# Designing a nanobody against a bacterial DUF433 protein

The target is a bacterial protein containing a DUF433 domain.

Target sequence: MGFQRISADPGRMGGLPTIRDTRVTVTAVLGQLAAGQTPQDIVRDYPYLELDDIYAALAFASATLAEREMPFVAA

The site spans helical residues T27, A28, G31, Q32, R44 and D45, plus loop residues including M13, G14, R23, Y46, P47 and Y48. The binder is a 117-residue nanobody, numbered sequentially rather than by an antibody scheme.

Starting sequence: QVQLVESGGGLVQPGGSLRLSCAASRSISDLLDSGWYRQAPGKERESVASHEKFGPIYYADSVKGRFTISRDNAKNTVYLQMNSLKPEDTAVYYCTTHYRGERPDSWGQGTQVTVSS

Structure prediction before any mutation:
Amino acid sequence: MGFQRISADPGRMGGLPTIRDTRVTVTAVLGQLAAGQTPQDIVRDYPYLELDDIYAALAFASATLAEREMPFVAA
Amino acid sequence: QVQLVESGGGLVQPGGSLRLSCAASRSISDLLDSGWYRQAPGKERESVASHEKFGPIYYADSVKGRFTISRDNAKNTVYLQMNSLKPEDTAVYYCTTHYRGERPDSWGQGTQVTVSS
Repeated sequence: MGFQRISADPGRMGGLPTIRDTRVTVTAVLGQLAAGQTPQDIVRDYPYLELDDIYAALAFASATLAEREMPFVAA
Repeated sequence: QVQLVESGGGLVQPGGSLRLSCAASRSISDLLDSGWYRQAPGKERESVASHEKFGPIYYADSVKGRFTISRDNAKNTVYLQMNSLKPEDTAVYYCTTHYRGERPDSWGQGTQVTVSS
């Protein structure tokens, strides 16, 4: 996968995709956007992130969705 | 600067329970994330439990069903309830927090948990 700003390390968040070597998961970035936060709001809250990190999380999620079947399973 | 104090560790028999506490010097109602990780002698540090405000609660596979992360905003404390403890859970446990607009706080002192038969 050609996402330089996204990594997965079994010793960090159990191998969940994160922004670079931080503990901020791609899921947490998407969750904040879904809650109405802008990329600028997120970088303000996480001053060690860059705006390009937010867009990288979106690009990673988009590529992941394009390559898999989505199970829509009722709870 | 936030101060974090981990406590609640100790010596316990297999099958026993402990509750670890991470007391913060600031209100925790604005935390973006909180979590626990551990390091046993001769092993790499591993994430045990994590709660990102906008993400899922994460538990390592080795502790799922036995450990529960929680918080009490009135006491400014994050907890790790550890049940059905095993010798493999022996480690120093560390709390981490992340407040809006700041870098994550990872305190290096930790609290020792020892599970021995």

Every structure and outcome here comes from computation, not from measured affinities. Each mutant is compared with the template, meaning the best design so far. Residues belong to the binder unless I assign them to the target.

## CDR2 and the target helix

The first mutation is F54G, in CDR2. The starting design cannot be placed reliably on the target, so F54 has no contacts to describe. For this binder, F54G is predicted to help binding, and it becomes the template. G54 lightly brushes target T27, A28, G31 and Q32. Losing the ring probably lets the loop lie close to that helix.

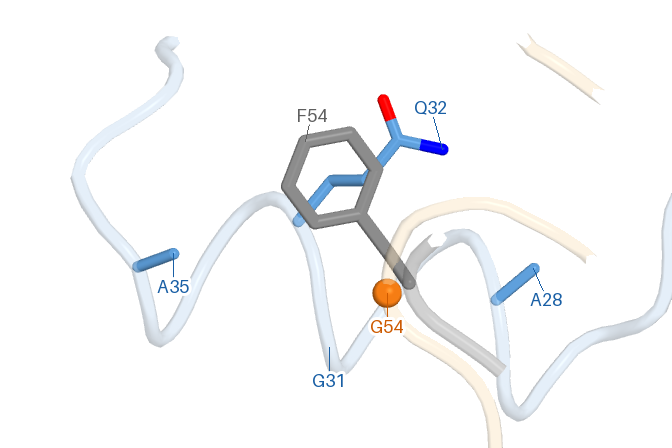
F54G near target A28, G31, Q32 and A35, with the old side chain gray, the new one orange and target residues blue. Dashes in these pictures mark polar contacts in a single prediction; only those that persist from model to model count as bonds in the text.

E52D shortens a CDR2 glutamate that rests against target T25 and A28 and hydrogen bonds to the T25 side chain and backbone. Per the model, it probably lowers affinity sharply. No dependable binding mode remains. Since the charge is unchanged, the likely problem is reach.

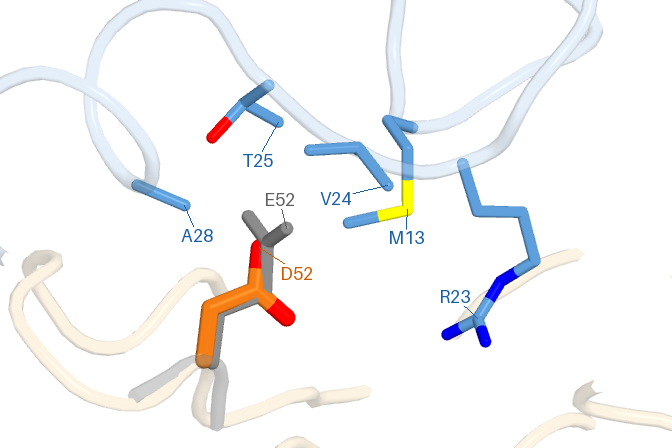
E52D with target M13, R23, V24, T25 and A28.

G54I puts a branched side chain where glycine skims the target helix. Bearing this substitution, the binder is expected to bind much less strongly. The model cannot settle on a complex, which suggests that the helix leaves too little room for isoleucine.

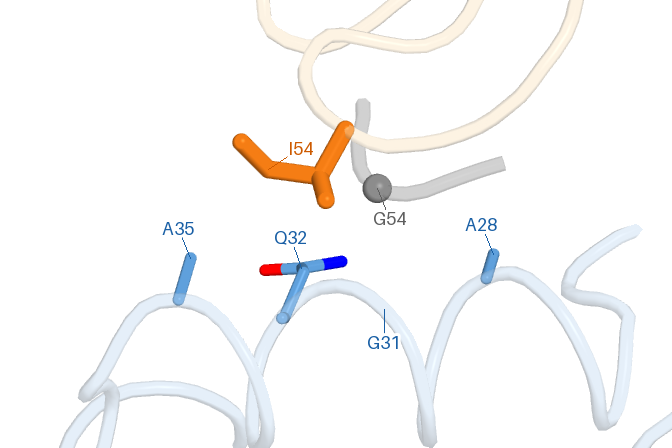
G54I with target A28, G31, Q32 and A35.

## The CDR3 and CDR2 contacts

G101Q changes a CDR3 glycine whose backbone hydrogen bonds to the backbone of target D45. If it is introduced, the predicted verdict is essentially no change, and the template keeps G101. The backbone bond survives and the glutamine leans on target R44. However, R100 now sits near that same positive residue, and D33 loses its salt bridge to target R23. The gains and losses may cancel.

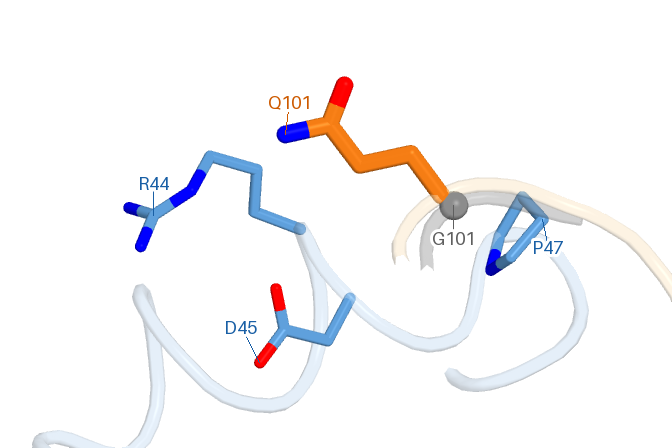
G101Q with target R44, D45 and P47.

The next mutant combines E52Y and R103I. E52 hydrogen bonds to target T25, while R103, in CDR3, only grazes target Y48. With both mutations, the binder likely ranks far below the template, and its placement becomes uncertain. Swapping a carboxylate for a bulky ring is a plausible cause, given E52D, but the two effects cannot be separated.

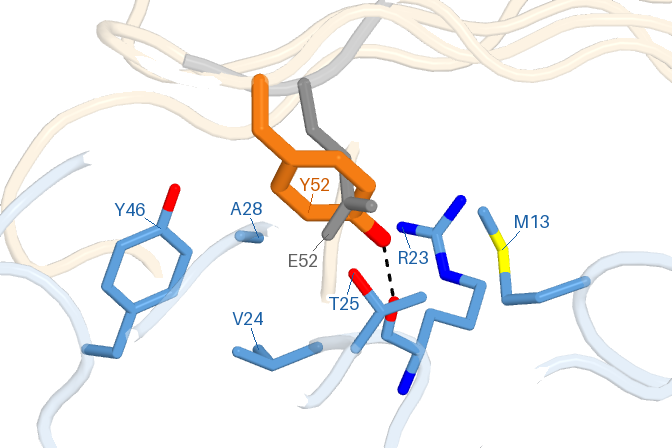
E52Y with target M13, R23, V24, T25, A28 and Y46.

G54H places a polar ring at the glycine bordering target G31 and Q32. The predicted affinity class is severely compromised, with no convincing complex. Histidine and isoleucine differ chemically, so their shared result points to size, or to a backbone shape that needs glycine.

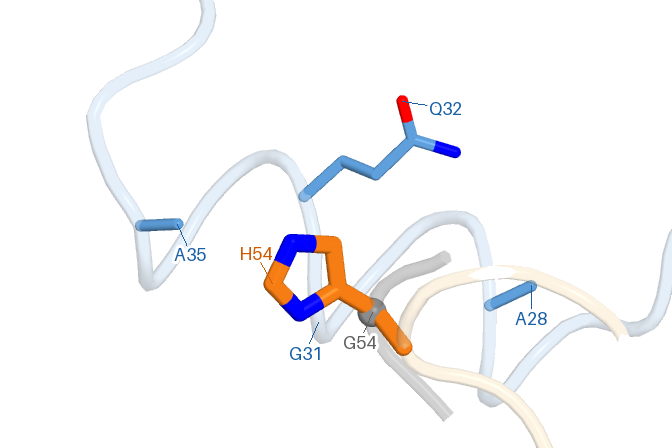
G54H with target A28, G31, Q32 and A35.

G54F comes paired with P56V. The glycine lies along the target helix, and the proline just reaches target T27. For this binder, the pair is predicted to hinder binding greatly. The model no longer docks it reliably. That was already true of the starting design with F54, so we learn little about P56V.

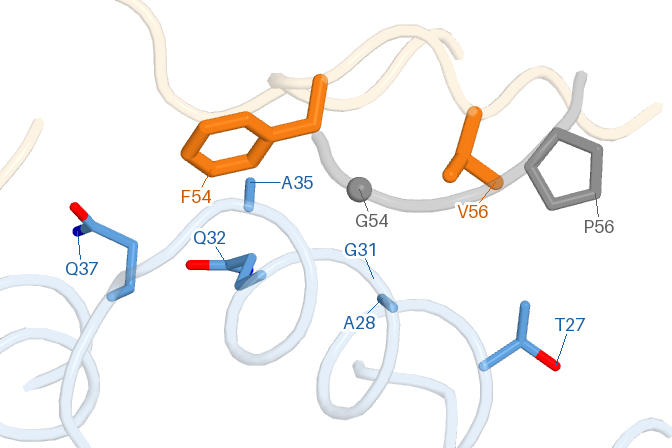
G54F and P56V with target T27, A28, G31, Q32, A35 and Q37.

## CDR3 and the target's tyrosine loop

R103S trims the arginine that makes glancing contact with target Y48. Per the model, it probably boosts affinity substantially, and this mutant becomes the template. S103 sits against target P47. Elsewhere, D33 gains a hydrogen bond and packing with target Y46, and S50 meets target M13, while Y37 leaves target R23 and P104 leaves target Y48. A small residue may let CDR3 settle more snugly than a long, charged one did.

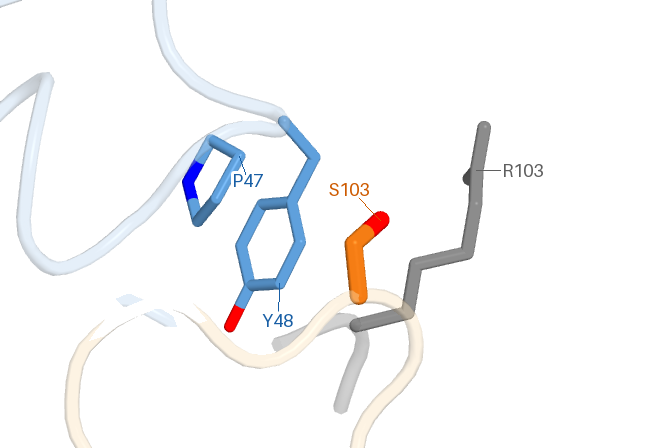
R103S with target P47 and Y48.

D33S and H98Q are tested together. D33, in CDR1, forms a salt bridge with target R23 and hydrogen bonds to target Y46. H98, in CDR3, packs against target Y46 and Y48 and hydrogen bonds to Y48 and the target D45 backbone. Bearing both substitutions, the binder is expected to bind far less strongly. S33 has no lasting contact, Q98 keeps only the bond to target Y48, and S103 comes off target P47. Either mutation could be responsible, since both give up contacts around target Y46.

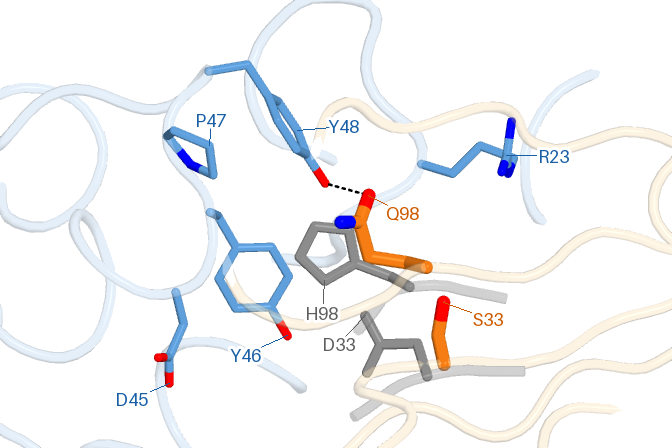
H98Q and D33S with target R23, D45, Y46, P47 and Y48.

E102L replaces a CDR3 glutamate that has only faint contact with target D45, P47 and Y48. If it is introduced, the computed verdict is major impairment. Leucine remains at the fringe, while H98 and Y58 lose their hydrogen bonds to the backbones of target D45 and G14, respectively. The local contacts do not explain so large a drop, though a shift in the loop might.

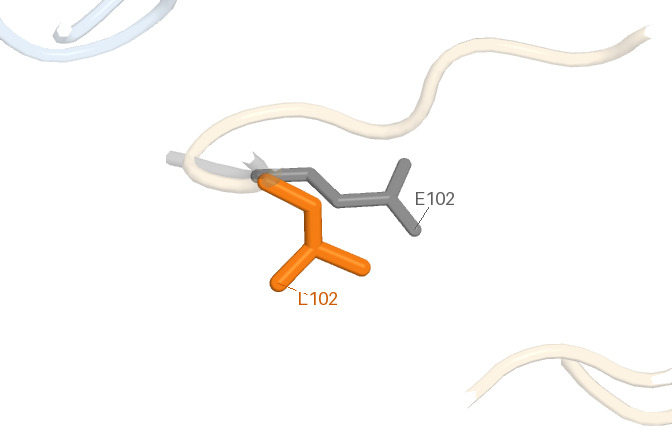
E102L, with no target residue close enough to be drawn.

## The surface around target R23 and D45

E52N and K53Y alter neighboring CDR2 residues. In this template, E52 forms a salt bridge with target R23 as well as bonding to target T25. K53 rests on target Q32 and hydrogen bonds to it through its own backbone. With this pair, the binder likely ranks below the template. Y53 preserves the lysine's contacts, but N52 makes only a hydrogen bond to the target R23 backbone. I suspect the lost charge, although neither mutation is tested alone.

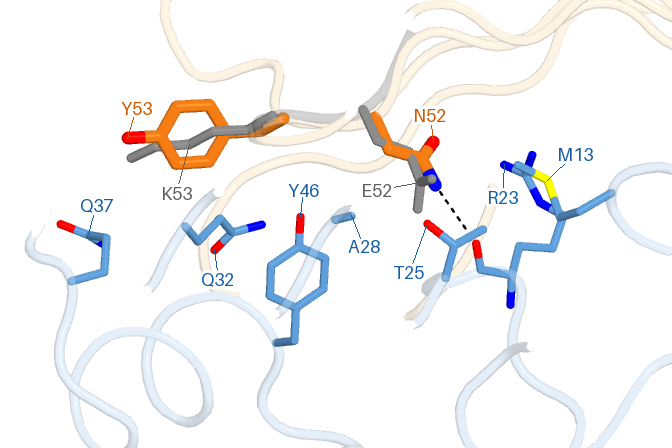
E52N and K53Y with target M13, R23, T25, A28, Q32, Q37 and Y46.

L31I and D33F both lie in CDR1. L31 has no persistent target contact, whereas D33 engages target R23 and Y46. The predicted affinity class is improved, and both mutations enter the template. I31 stays off the target, and F33 packs against target R23. E52 gives up its hydrogen bonds to target T25 and instead bonds to and packs against target Y46. An aromatic face suits arginine, and E52 still supplies a counter-charge, but a contribution from L31I cannot be excluded.

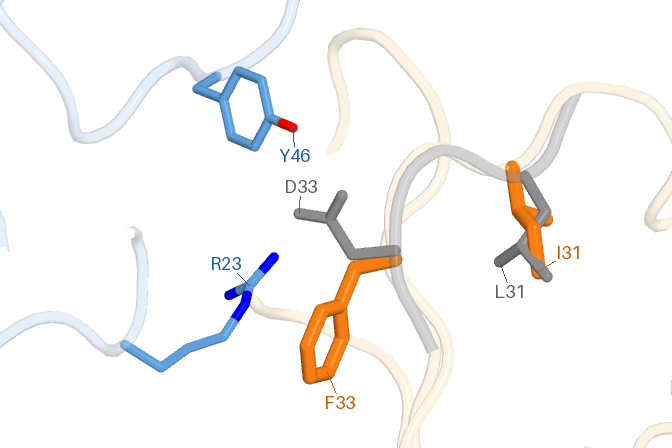
D33F and L31I with target R23 and Y46.

E52S removes the carboxylate that now links target R23 and Y46, along with packing against target A28. For this binder, it is predicted to hinder binding severely. No trustworthy complex emerges. Serine presumably has neither the length nor the charge for this position.

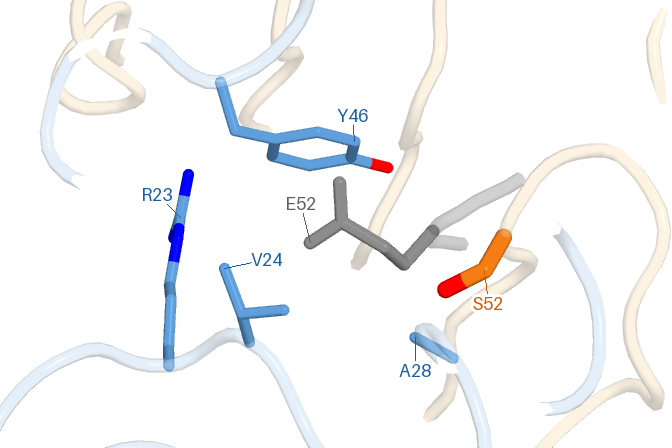
E52S with target R23, V24, A28 and Y46.

G54A is combined with R100Y. G54 skims the target helix, and R100 forms a salt bridge with target D45 despite lying near the like charge of target R44. Per the model, the pair probably lowers affinity drastically, leaving the binder without a well-defined position. Even a methyl group may crowd the helix, or the lost salt bridge may be decisive. This mutant cannot distinguish the two.

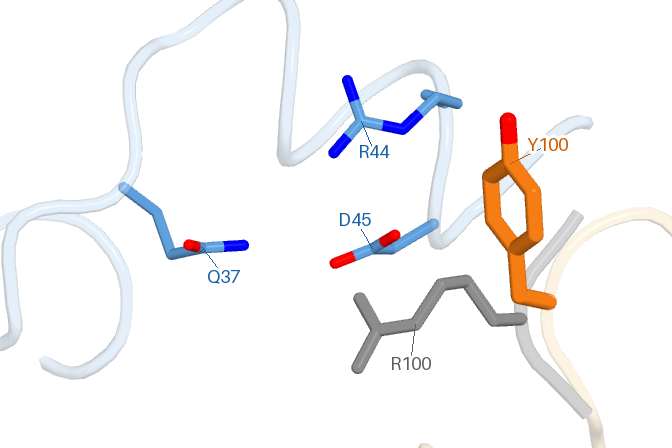
R100Y with target Q37, R44 and D45.

F33A removes the ring lying against target R23. Bearing this substitution, the binder is expected to bind much more weakly. Alanine hardly reaches the arginine, and E52 returns to target T25, abandoning target R23 and Y46. The ring thus appears to support the glutamate's arrangement as well as making its own contact.

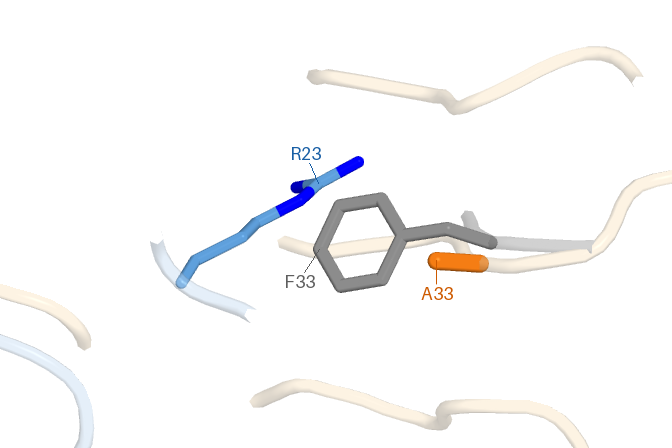
F33A with target R23.

F33L swaps that same ring on target R23 for an aliphatic side chain. If it is introduced, the predicted verdict is a large impairment. Leucine still packs against the arginine, yet E52 again loses target R23 and Y46. Hydrophobic contact alone seems insufficient, so the ring's flat shape or its cation–π interaction may be what counts.

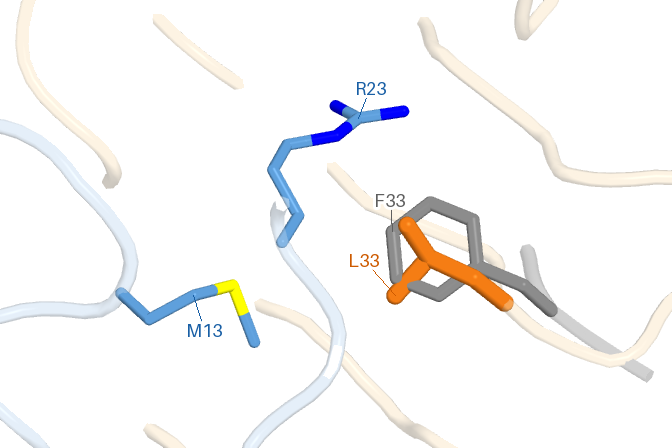
F33L with target R23.

## The whole interface

The best design carries L31I, D33F, F54G and R103S. It is predicted to bind far better than the starting design, and its interface is modelled with confidence.

Final sequence: QVQLVESGGGLVQPGGSLRLSCAASRSISDILFSGWYRQAPGKERESVASHEKGGPIYYADSVKGRFTISRDNAKNTVYLQMNSLKPEDTAVYYCTTHYRGESPDSWGQGTQVTVSS

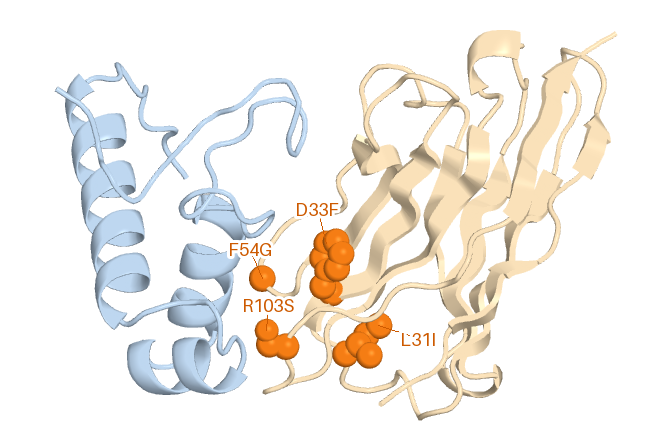
The final complex, with the target pale blue, the binder pale orange and the side chains that differ from the start as orange spheres.

The predictions favor a binder that surrounds target R23 with an aromatic ring at position 33 and the acidic groups of E52 and D105. Position 52 appears to need glutamate's length and charge, which also let it reach target Y46. Against the target helix they favor glycine at 54, with the K53 backbone bonding to target Q32. Y58 covers target M13 and G14.

Along target D45 to Y48, the favored design packs L32 and H98 against target Y46, pairs R100 with target D45, and places a small serine at 103 against target P47. Position 101 bonds through its backbone and accepts either glycine or glutamine.

The predictions argue against bulk at 54, a shorter or neutral residue at 52, alanine or leucine in place of F33, and leucine at 102. The cases for keeping H98 and R100 are less certain, because each was changed only alongside another residue.